# Designing an antibody Fv against HypC, substitution by substitution

The most distinctive residue at this site is the target's only phenylalanine, which sits on a strand just past an alanine-glycine loop. The target is HypC, a bacterial protein involved in [NiFe] hydrogenase maturation, and the binder is an antibody Fv. All structures and binding effects here are computed predictions, not experimental findings.

Target sequence: MCLAIPAKVVTIDRSMAKVDMMGNERVVSIDLVPEVTIGEYVLVHAGFAIGIIDAESAKETEELLLEVAMAYEEE

Starting Fv: VH: EVKLEESGGGLVQPGGSLKLSCAASGFTLSDYMMSWVRQTPDKRLELVAATHDLPGVEYYPDSVKGRFTISRDRAKNTLYLQMSSLKSEDTAMYYCTRIPEDTPYLIEYWGQGTLVTVSA VL: DIVMTQSQKFMSTSVGDRVTVTCKASQNVDNVLAWYQQKPGQSPKGLIYSASNRFSGVPDRFIGSGSGTDFTLTISNVQSGDLAEYFCQQGFDELLTFGAGTKLELK

The two are predicted to dock like this:
């Protein structure tokens, strides 16, 4: 398991979900988490939602990812 | 740079078997969704198999399900397609393809193809 | 399965013209649609992904548009090197499907 990015589920259509991932709209497969509902957060890897996480955990992960990205830009 | 190099195509009789290989370079194969797409003589394109290592998924259309198996060798960075019970309608150019990380099921890279001919 | 329909099998054009290739999906595919170019004797080459984004190295005269079920590829200022077959492909389903192709020919 490499890096997984948190995303909020916006809509669900069949086996796909439209998600808000770090401010960007993406389409991901929900085959691995078919129980997910609109408004929940998922971890995304390789175009798949691989787990459902709570909103607090998603925020913490987003903040960490933004900090890492900012550190690389300053180099 | 990304490179996909297919091999193993050839002439085979109906009912026969053949194993295709796709050597990947410039990336780690297990990090991406990979697929095999064939182009029949009438130029129609058709997915025949797709796979991702983590998460571990495999997809097959009904036309080949039970007859074709996609697999990979992580040490060799190589994708395979094992084909069995071959039929004349399996005659096609077989392409190895890579799907990007951030877009489900759109093809980013195509190999050069390897020709499979199934003829009595 | 999601059926992808390219209603024109052949289109005739002249160098410098503007042509529009159409692709219709039988079900909503959002923007998860790609266009490929295939020249004789070659493998397909990516042109457009996510309906409207050009792959690296694709000239800006190739313009993808549409969402949902109706998609177009517009080629402005057609060059002789653009005479090829064009395929759309939906990726909204893991069993991805392709249009039958539209071959662009000189008049």
């Amino acid at each position: 398991m490499c890096l997984a990015i948190p995303a909020k589920v916006v809509t669900i259509d069949r086996s796909m979900a439209k998600v808000d991932m770090m401010g960007n709209e993406r389409v991901v497969s929900i085959d691995l988490v078919p129980e997910v509902t609109i408004g929940e957060y998922v971890l995304v890897h390789a175009g798949f939602a691989i787990g459902i996480i709570d909103a607090e955990s998603a925020k913490e992960t987003e903040e960490l990812l933004l900090e890492v990205a900012m550190a690389y830009e300053e180099e | 740079e990304v490179k996909l190099e297919e091999s193993g195509g050839g002439l085979v009789q109906p009912g026969g078997s053949l194993k295709l290989s796709c050597a990947a370079s410039g990336f780690t194969l297990s990090d991406y969704m990979m697929s095999w797409v064939r182009q029949t003589p009438d130029k129609r394109l058709e997915l025949v198999a797709a796979t991702h290592d983590l998460p571990g998924v495999e997809y097959y259309p009904d036309s080949v399900k039970g007859r074709f198996t996609i697999s990979r060798d992580r040490a060799k960075n190589t994708l395979y397609l094992q084909m069995s019970s071959l039929k004349s309608e399996d005659t096609a150019m077989y392409y190895c393809t890579r799907i990007p990380e951030d877009t489900p099921y759109l093809i980013e890279y195509w190999g050069q193809g390897t020709l499979v001919t199934v003829s009595a | 399965d999601i059926v992808m329909t390219q209603s024109q099998k052949f289109m005739s054009t002249s160098v410098g013209d503007r042509v529009t290739v159409t692709c219709k999906a039988s079900q909503n595919v959002d923007n998860v649609l790609a266009w490929y170019q295939q020249k004789p004797g070659q493998s397909p080459k990516g042109l457009i992904y996510s309906a409207s984004n050009r792959f690296s190295g694709v000239p800006d005269r190739f313009i993808g548009s549409g969402s949902g079920t109706d998609f177009t590829l517009t080629i402005s200022n057609v060059q002789s090197g653009d005479l090829a077959e064009y395929f759309c492909q939906q990726g909204f389903d893991e069993l991805l499907t392709f249009g039958a192709g539209t071959k662009l020919e000189l008049k």

Numbering is sequential along each chain, so it may differ from standard antibody schemes. Each design is built on the running best and compared with it.

## Heavy-chain L54F

The starting Fv has no reliably modelled binding position, so heavy-chain L54, in CDR-H2, has no contacts to assign. For binding to the target, L54F is predicted to be inconsequential. The new ring lies against target H45 and I50, reasonable partners for an aromatic group, but these contacts bring no evident advantage. The starting Fv remains the running best.

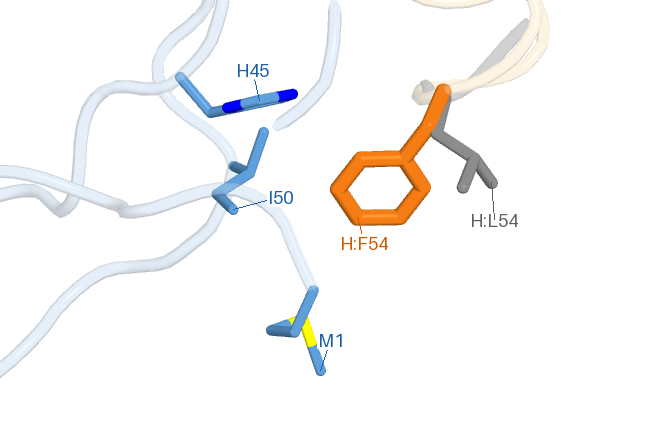
Heavy-chain L54F near target M1, H45 and I50, with the old side chain in gray, the new one in orange and target residues in blue. These views use one predicted model apiece and draw its polar contacts as dashes; the text goes by what most predictions agree on, which may be fewer bonds.

## Heavy-chain P104S

Heavy-chain P104, in CDR-H3, likewise has no dependable contacts yet. The P104S variant is one to drop, as it is predicted to bind worse. Its placement on the target is also uncertain, so contacts cannot explain the result. Proline restricts the backbone, and serine may leave the loop more flexible.

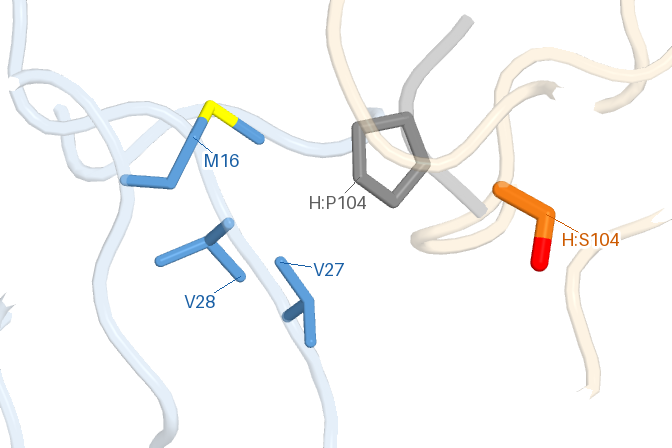
Heavy-chain P104S with target M16, V27 and V28.

## Heavy-chain P55L

Heavy-chain P55 is in CDR-H2, and its partners are equally undefined. In this binder, P55L boosts predicted binding and gives a new running best. The leucine settles against target L32 and F48. It reaches farther than proline, and burying it against these nonpolar side chains plausibly gives the Fv an anchor.

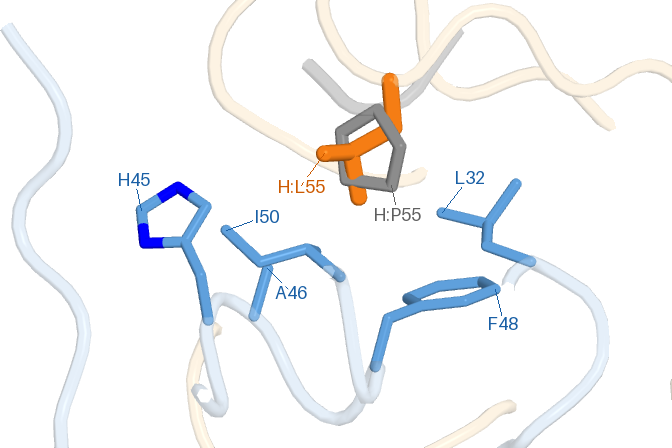
Heavy-chain P55L with target L32, H45, A46, F48 and I50.

## Light-chain F92Y

Light-chain F92, in CDR-L3, rests against target D13, R14, M16 and V27. With F92Y in place, the binder is predicted to underperform the running best, so F92 stays.

The tyrosine hydrogen-bonds to D13 and still contacts D13 and V27, but gives up R14 and M16. Elsewhere, heavy-chain Y59 picks up target F48, while light-chain N28 loses its backbone hydrogen bond to target R14. Accommodating the hydroxyl probably disturbs more than the new bond repays.

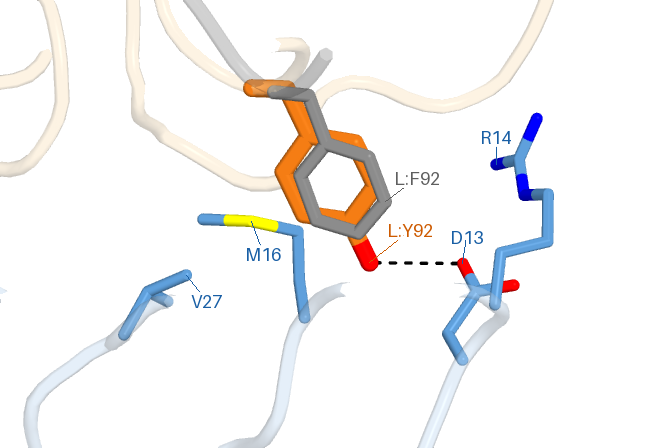
Light-chain F92Y with target D13, R14, M16 and V27.

## Heavy-chain V57I / light-chain E94R

Heavy-chain V57, in CDR-H2, touches target L32. Light-chain E94, in CDR-L3, sits close to the similarly charged target D31. Going by the prediction, V57I/E94R is likely an improvement, and both substitutions carry forward.

The longer isoleucine reaches target F48 as well as L32. Arginine only grazes D31, but removes the pairing of negative charges. Heavy-chain Y105 gains a hydrogen bond to D31, heavy-chain Y59 loses its hold on that residue, and light-chain V32 slips off target V27. Better packing and less repulsion could both help, and this design cannot separate them.

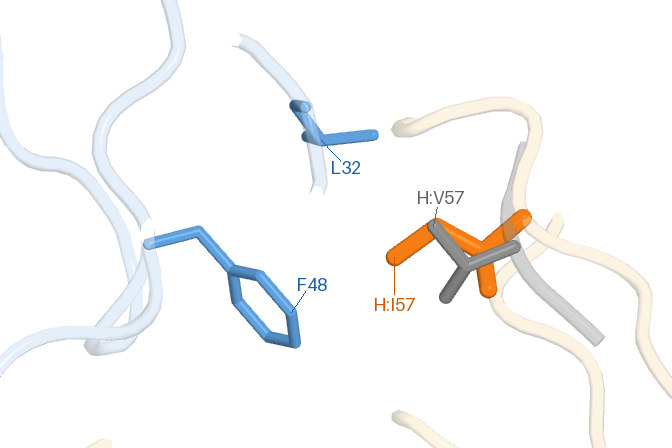
Heavy-chain V57I with target L32 and F48.

## Heavy-chain P104S on the updated Fv

Heavy-chain P104 now lies against target M16. This time, P104S is predicted to destabilize the complex severely, and it is discarded. Serine loses M16 and merely brushes target V27. The proline probably supplies both a nonpolar surface for the methionine and a constraint on CDR-H3, the latter fitting the earlier serine result too.

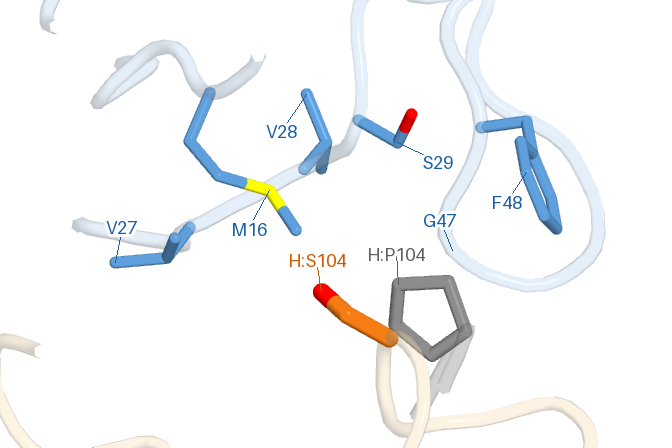
Heavy-chain P104S with target M16, V27, V28, S29, G47 and F48.

## Heavy-chain E101I

Heavy-chain E101, in CDR-H3, makes only glancing contact with target A46 and G47. For predicted binding, E101I is inconsequential, and the running best stands. Isoleucine is just as loosely engaged with that loop, although light-chain V32 regains target V27. A hydrophobic side chain presumably earns little where it is hardly buried.

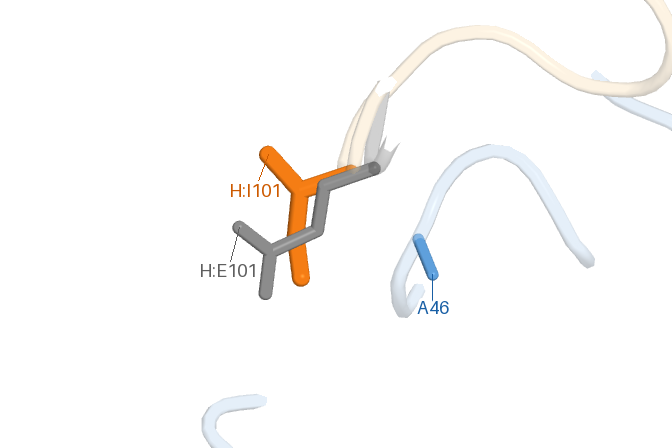
Heavy-chain E101I with target A46.

## Heavy-chain L54F/P100E/Y105Q

Neither heavy-chain L54 nor P100, in CDR-H3, has a persistent target contact. Heavy-chain Y105, also in CDR-H3, lies against target M16, S29 and F48 and hydrogen-bonds to S29 and D31. The L54F/P100E/Y105Q variant is a keeper: it is predicted to bind better and becomes the running best.

F54 meets target C2 and H45, E100 has no lasting partner, and Q105 retains only F48. The added aromatic packing may help, or CDR-H3 may take a more suitable shape. None of the substitutions can claim the credit, and L54F alone made little difference to the starting Fv. Still, the tyrosine's many contacts are dispensable in this combination.

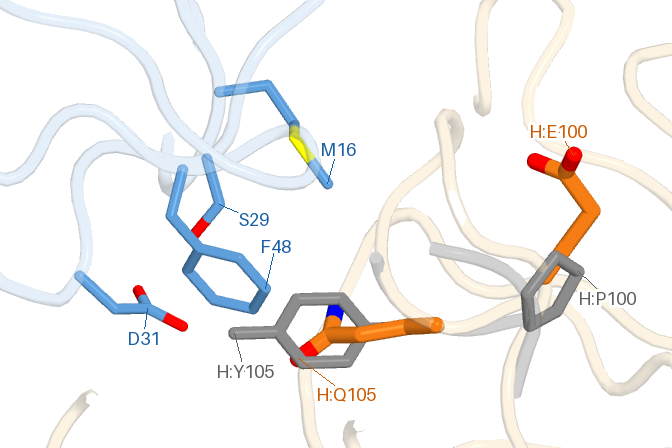
Heavy-chain Y105Q and P100E with target M16, S29, D31 and F48.

## Light-chain R94L

Light-chain R94 is only just in contact with target D31. In this binder, R94L reduces predicted binding and is not kept. Leucine skims D31 too, so the contacts offer little explanation. Electrostatic attraction works without tight packing, however, and losing the positive charge near the aspartate is a plausible cause.

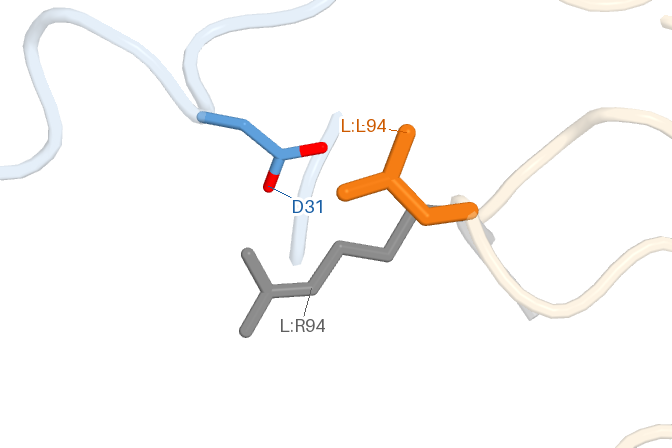
Light-chain R94L with target D31.

## Heavy-chain L55F / light-chain G91V

Heavy-chain L55 nestles against target L32, H45 and F48, while light-chain G91, in CDR-L3, grazes target M16. With L55F/G91V in place, the binder is predicted to fall far short of the running best, so both are dropped.

The Fv shifts on the target. F55 keeps H45 but trades L32 and F48 for C2, A4 and I50, while V91 still only grazes M16. Heavy-chain I57 moves from target F48 to I50, and light-chain D30 loses its salt bridge to target K18. New contacts from heavy-chain D31 to target C2 and from heavy-chain H52 to target H45 do not compensate. The ring may be too bulky for the leucine's spot, or valine may strain a backbone suited to glycine.

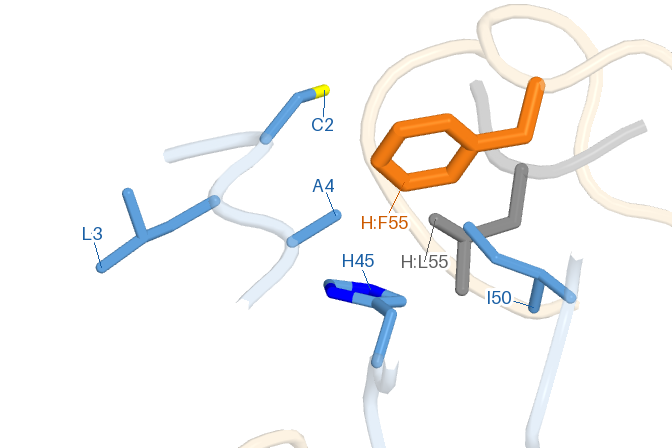
Heavy-chain L55F with target C2, L3, A4, H45 and I50, with the previous binder overlaid on the new pose.

## Heavy-chain F54L/P104K / light-chain V32P

Heavy-chain F54 contacts target C2 and H45, and heavy-chain P104 contacts M16, G47 and F48. Light-chain V32, in CDR-L1, lightly touches target V27. F54L/P104K/V32P is likely a major setback for predicted binding, and none of it carries forward.

L54 keeps only C2, and neither K104 nor P32 holds a target contact. The Fv moves, with heavy-chain L55 leaving target L32 and F48 for I50. Light-chain F92 gains target V27 but loses its backbone hydrogen bond to S15, and heavy-chain E101 forms a backbone hydrogen bond with target A46. Given the serine results, losing P104 is a reasonable suspect, though the other substitutions may contribute.

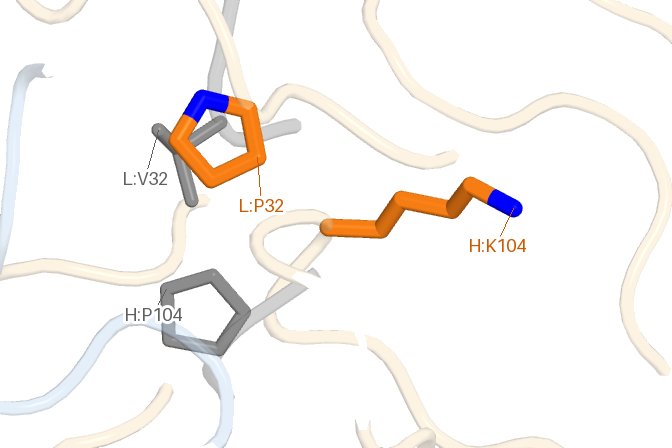
Heavy-chain P104K and light-chain V32P, with the previous binder overlaid on the new pose and no target residue near enough to draw.

## Light-chain R94Y

Light-chain R94 again starts at the fringe of target D31. R94Y is predicted to destabilize the complex greatly, so arginine stays. Tyrosine makes the same marginal contact and, like leucine, lacks the positive charge. The contacts do not show why its penalty is so large, though a rigid ring may be harder to accommodate.

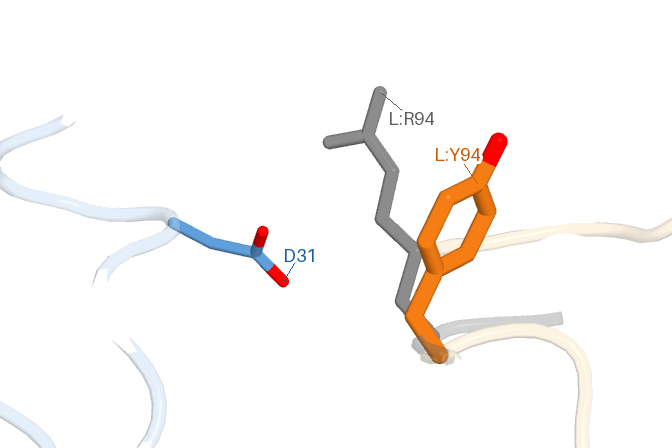
Light-chain R94Y with target D31.

## Heavy-chain I57V

Heavy-chain I57 spans target L32 and F48. For binding to the target, reverting it to valine is predicted to be harmful, and I57 is retained. Valine holds L32 but no longer reaches F48. This isolates part of the earlier V57I/E94R pair and suggests that the extra carbon matters because it reaches the ring.

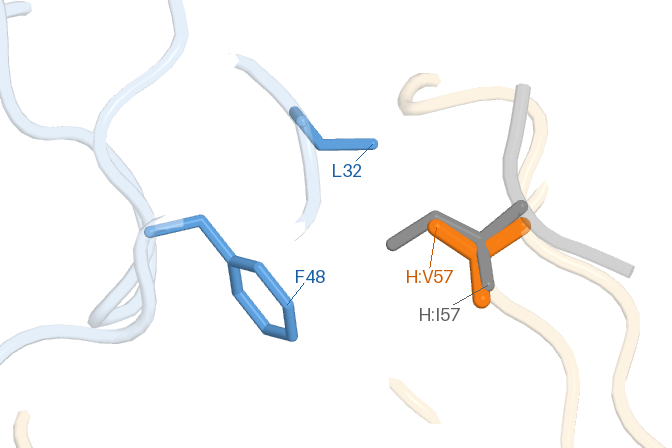
Heavy-chain I57V with target L32 and F48.

## Light-chain N28Y

Light-chain N28, in CDR-L1, makes a backbone hydrogen bond to target R14. The N28Y variant is predicted to bring no real gain or loss, so N28 stays. Tyrosine preserves the bond, which probably explains the tolerance: a main-chain interaction can survive a very different side chain.

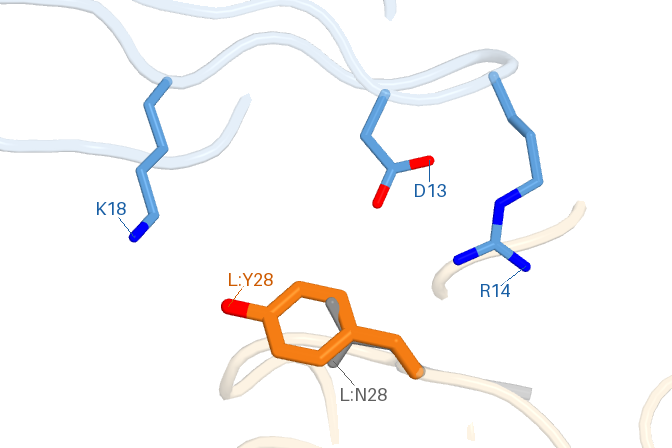
Light-chain N28Y with target D13, R14 and K18.

## Heavy-chain I99D

Heavy-chain I99, in CDR-H3, has no sustained contact with the target. In this binder, I99D boosts predicted binding and is kept. The aspartate has no steady target partner either, but light-chain R94 now forms a salt bridge with target D31. The effect is probably indirect, perhaps a small loop rearrangement that positions the arginine better.

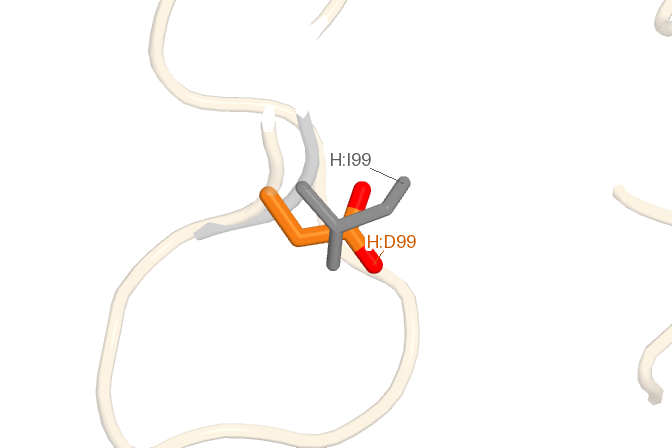
Heavy-chain I99D, with no target residue near enough to draw.

## The overall best design

The I99D design is the overall best, with a confidently modelled interface and far better predicted binding than the start. It carries heavy-chain L54F/P55L/V57I/I99D/P100E/Y105Q and light-chain E94R.

Final Fv: VH: EVKLEESGGGLVQPGGSLKLSCAASGFTLSDYMMSWVRQTPDKRLELVAATHDFLGIEYYPDSVKGRFTISRDRAKNTLYLQMSSLKSEDTAMYYCTRDEEDTPQLIEYWGQGTLVTVSA VL: DIVMTQSQKFMSTSVGDRVTVTCKASQNVDNVLAWYQQKPGQSPKGLIYSASNRFSGVPDRFIGSGSGTDFTLTISNVQSGDLAEYFCQQGFDRLLTFGAGTKLELK

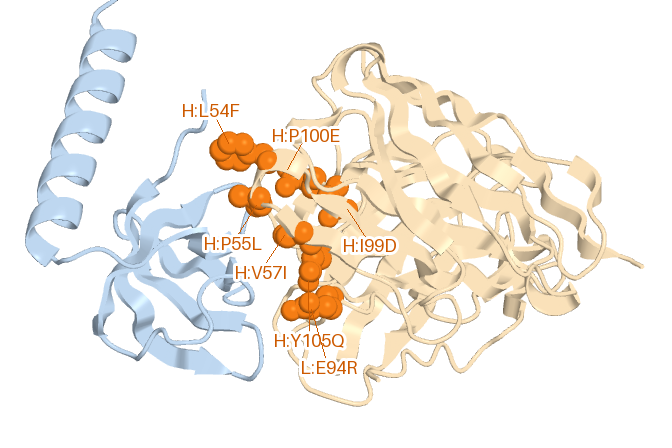
The whole final complex, with the target in pale blue, the binder in pale orange and side chains that differ from the start as orange spheres.

## What HypC wants from a binder

The predictions favor aliphatic packing on target L32 and F48, with leucine at heavy-chain 55 and isoleucine at 57. Heavy-chain M33 and Q105 also surround F48, and F54 covers target C2. Proline is preferred at heavy-chain 104, against target M16 and G47.

On the light chain, they favor phenylalanine at 92, lying against target D13, R14 and M16 with a backbone hydrogen bond to S15. Arginine is preferred at 94, opposite target D31, and aspartate at heavy-chain 99 appears to support that pairing. In CDR-L1, light-chain D30 pairs with target K18 and joins V32 against target V27, while Q27 and N28 hydrogen-bond to the target's D13–R14 stretch.

The predictions argue against replacing heavy-chain P104, shortening heavy-chain I57, adding a hydroxyl to light-chain F92, or swapping light-chain R94 for an uncharged hydrophobic or aromatic residue. They also disfavor combinations that pull CDR-H2 off target F48 toward I50, even when new contacts appear there.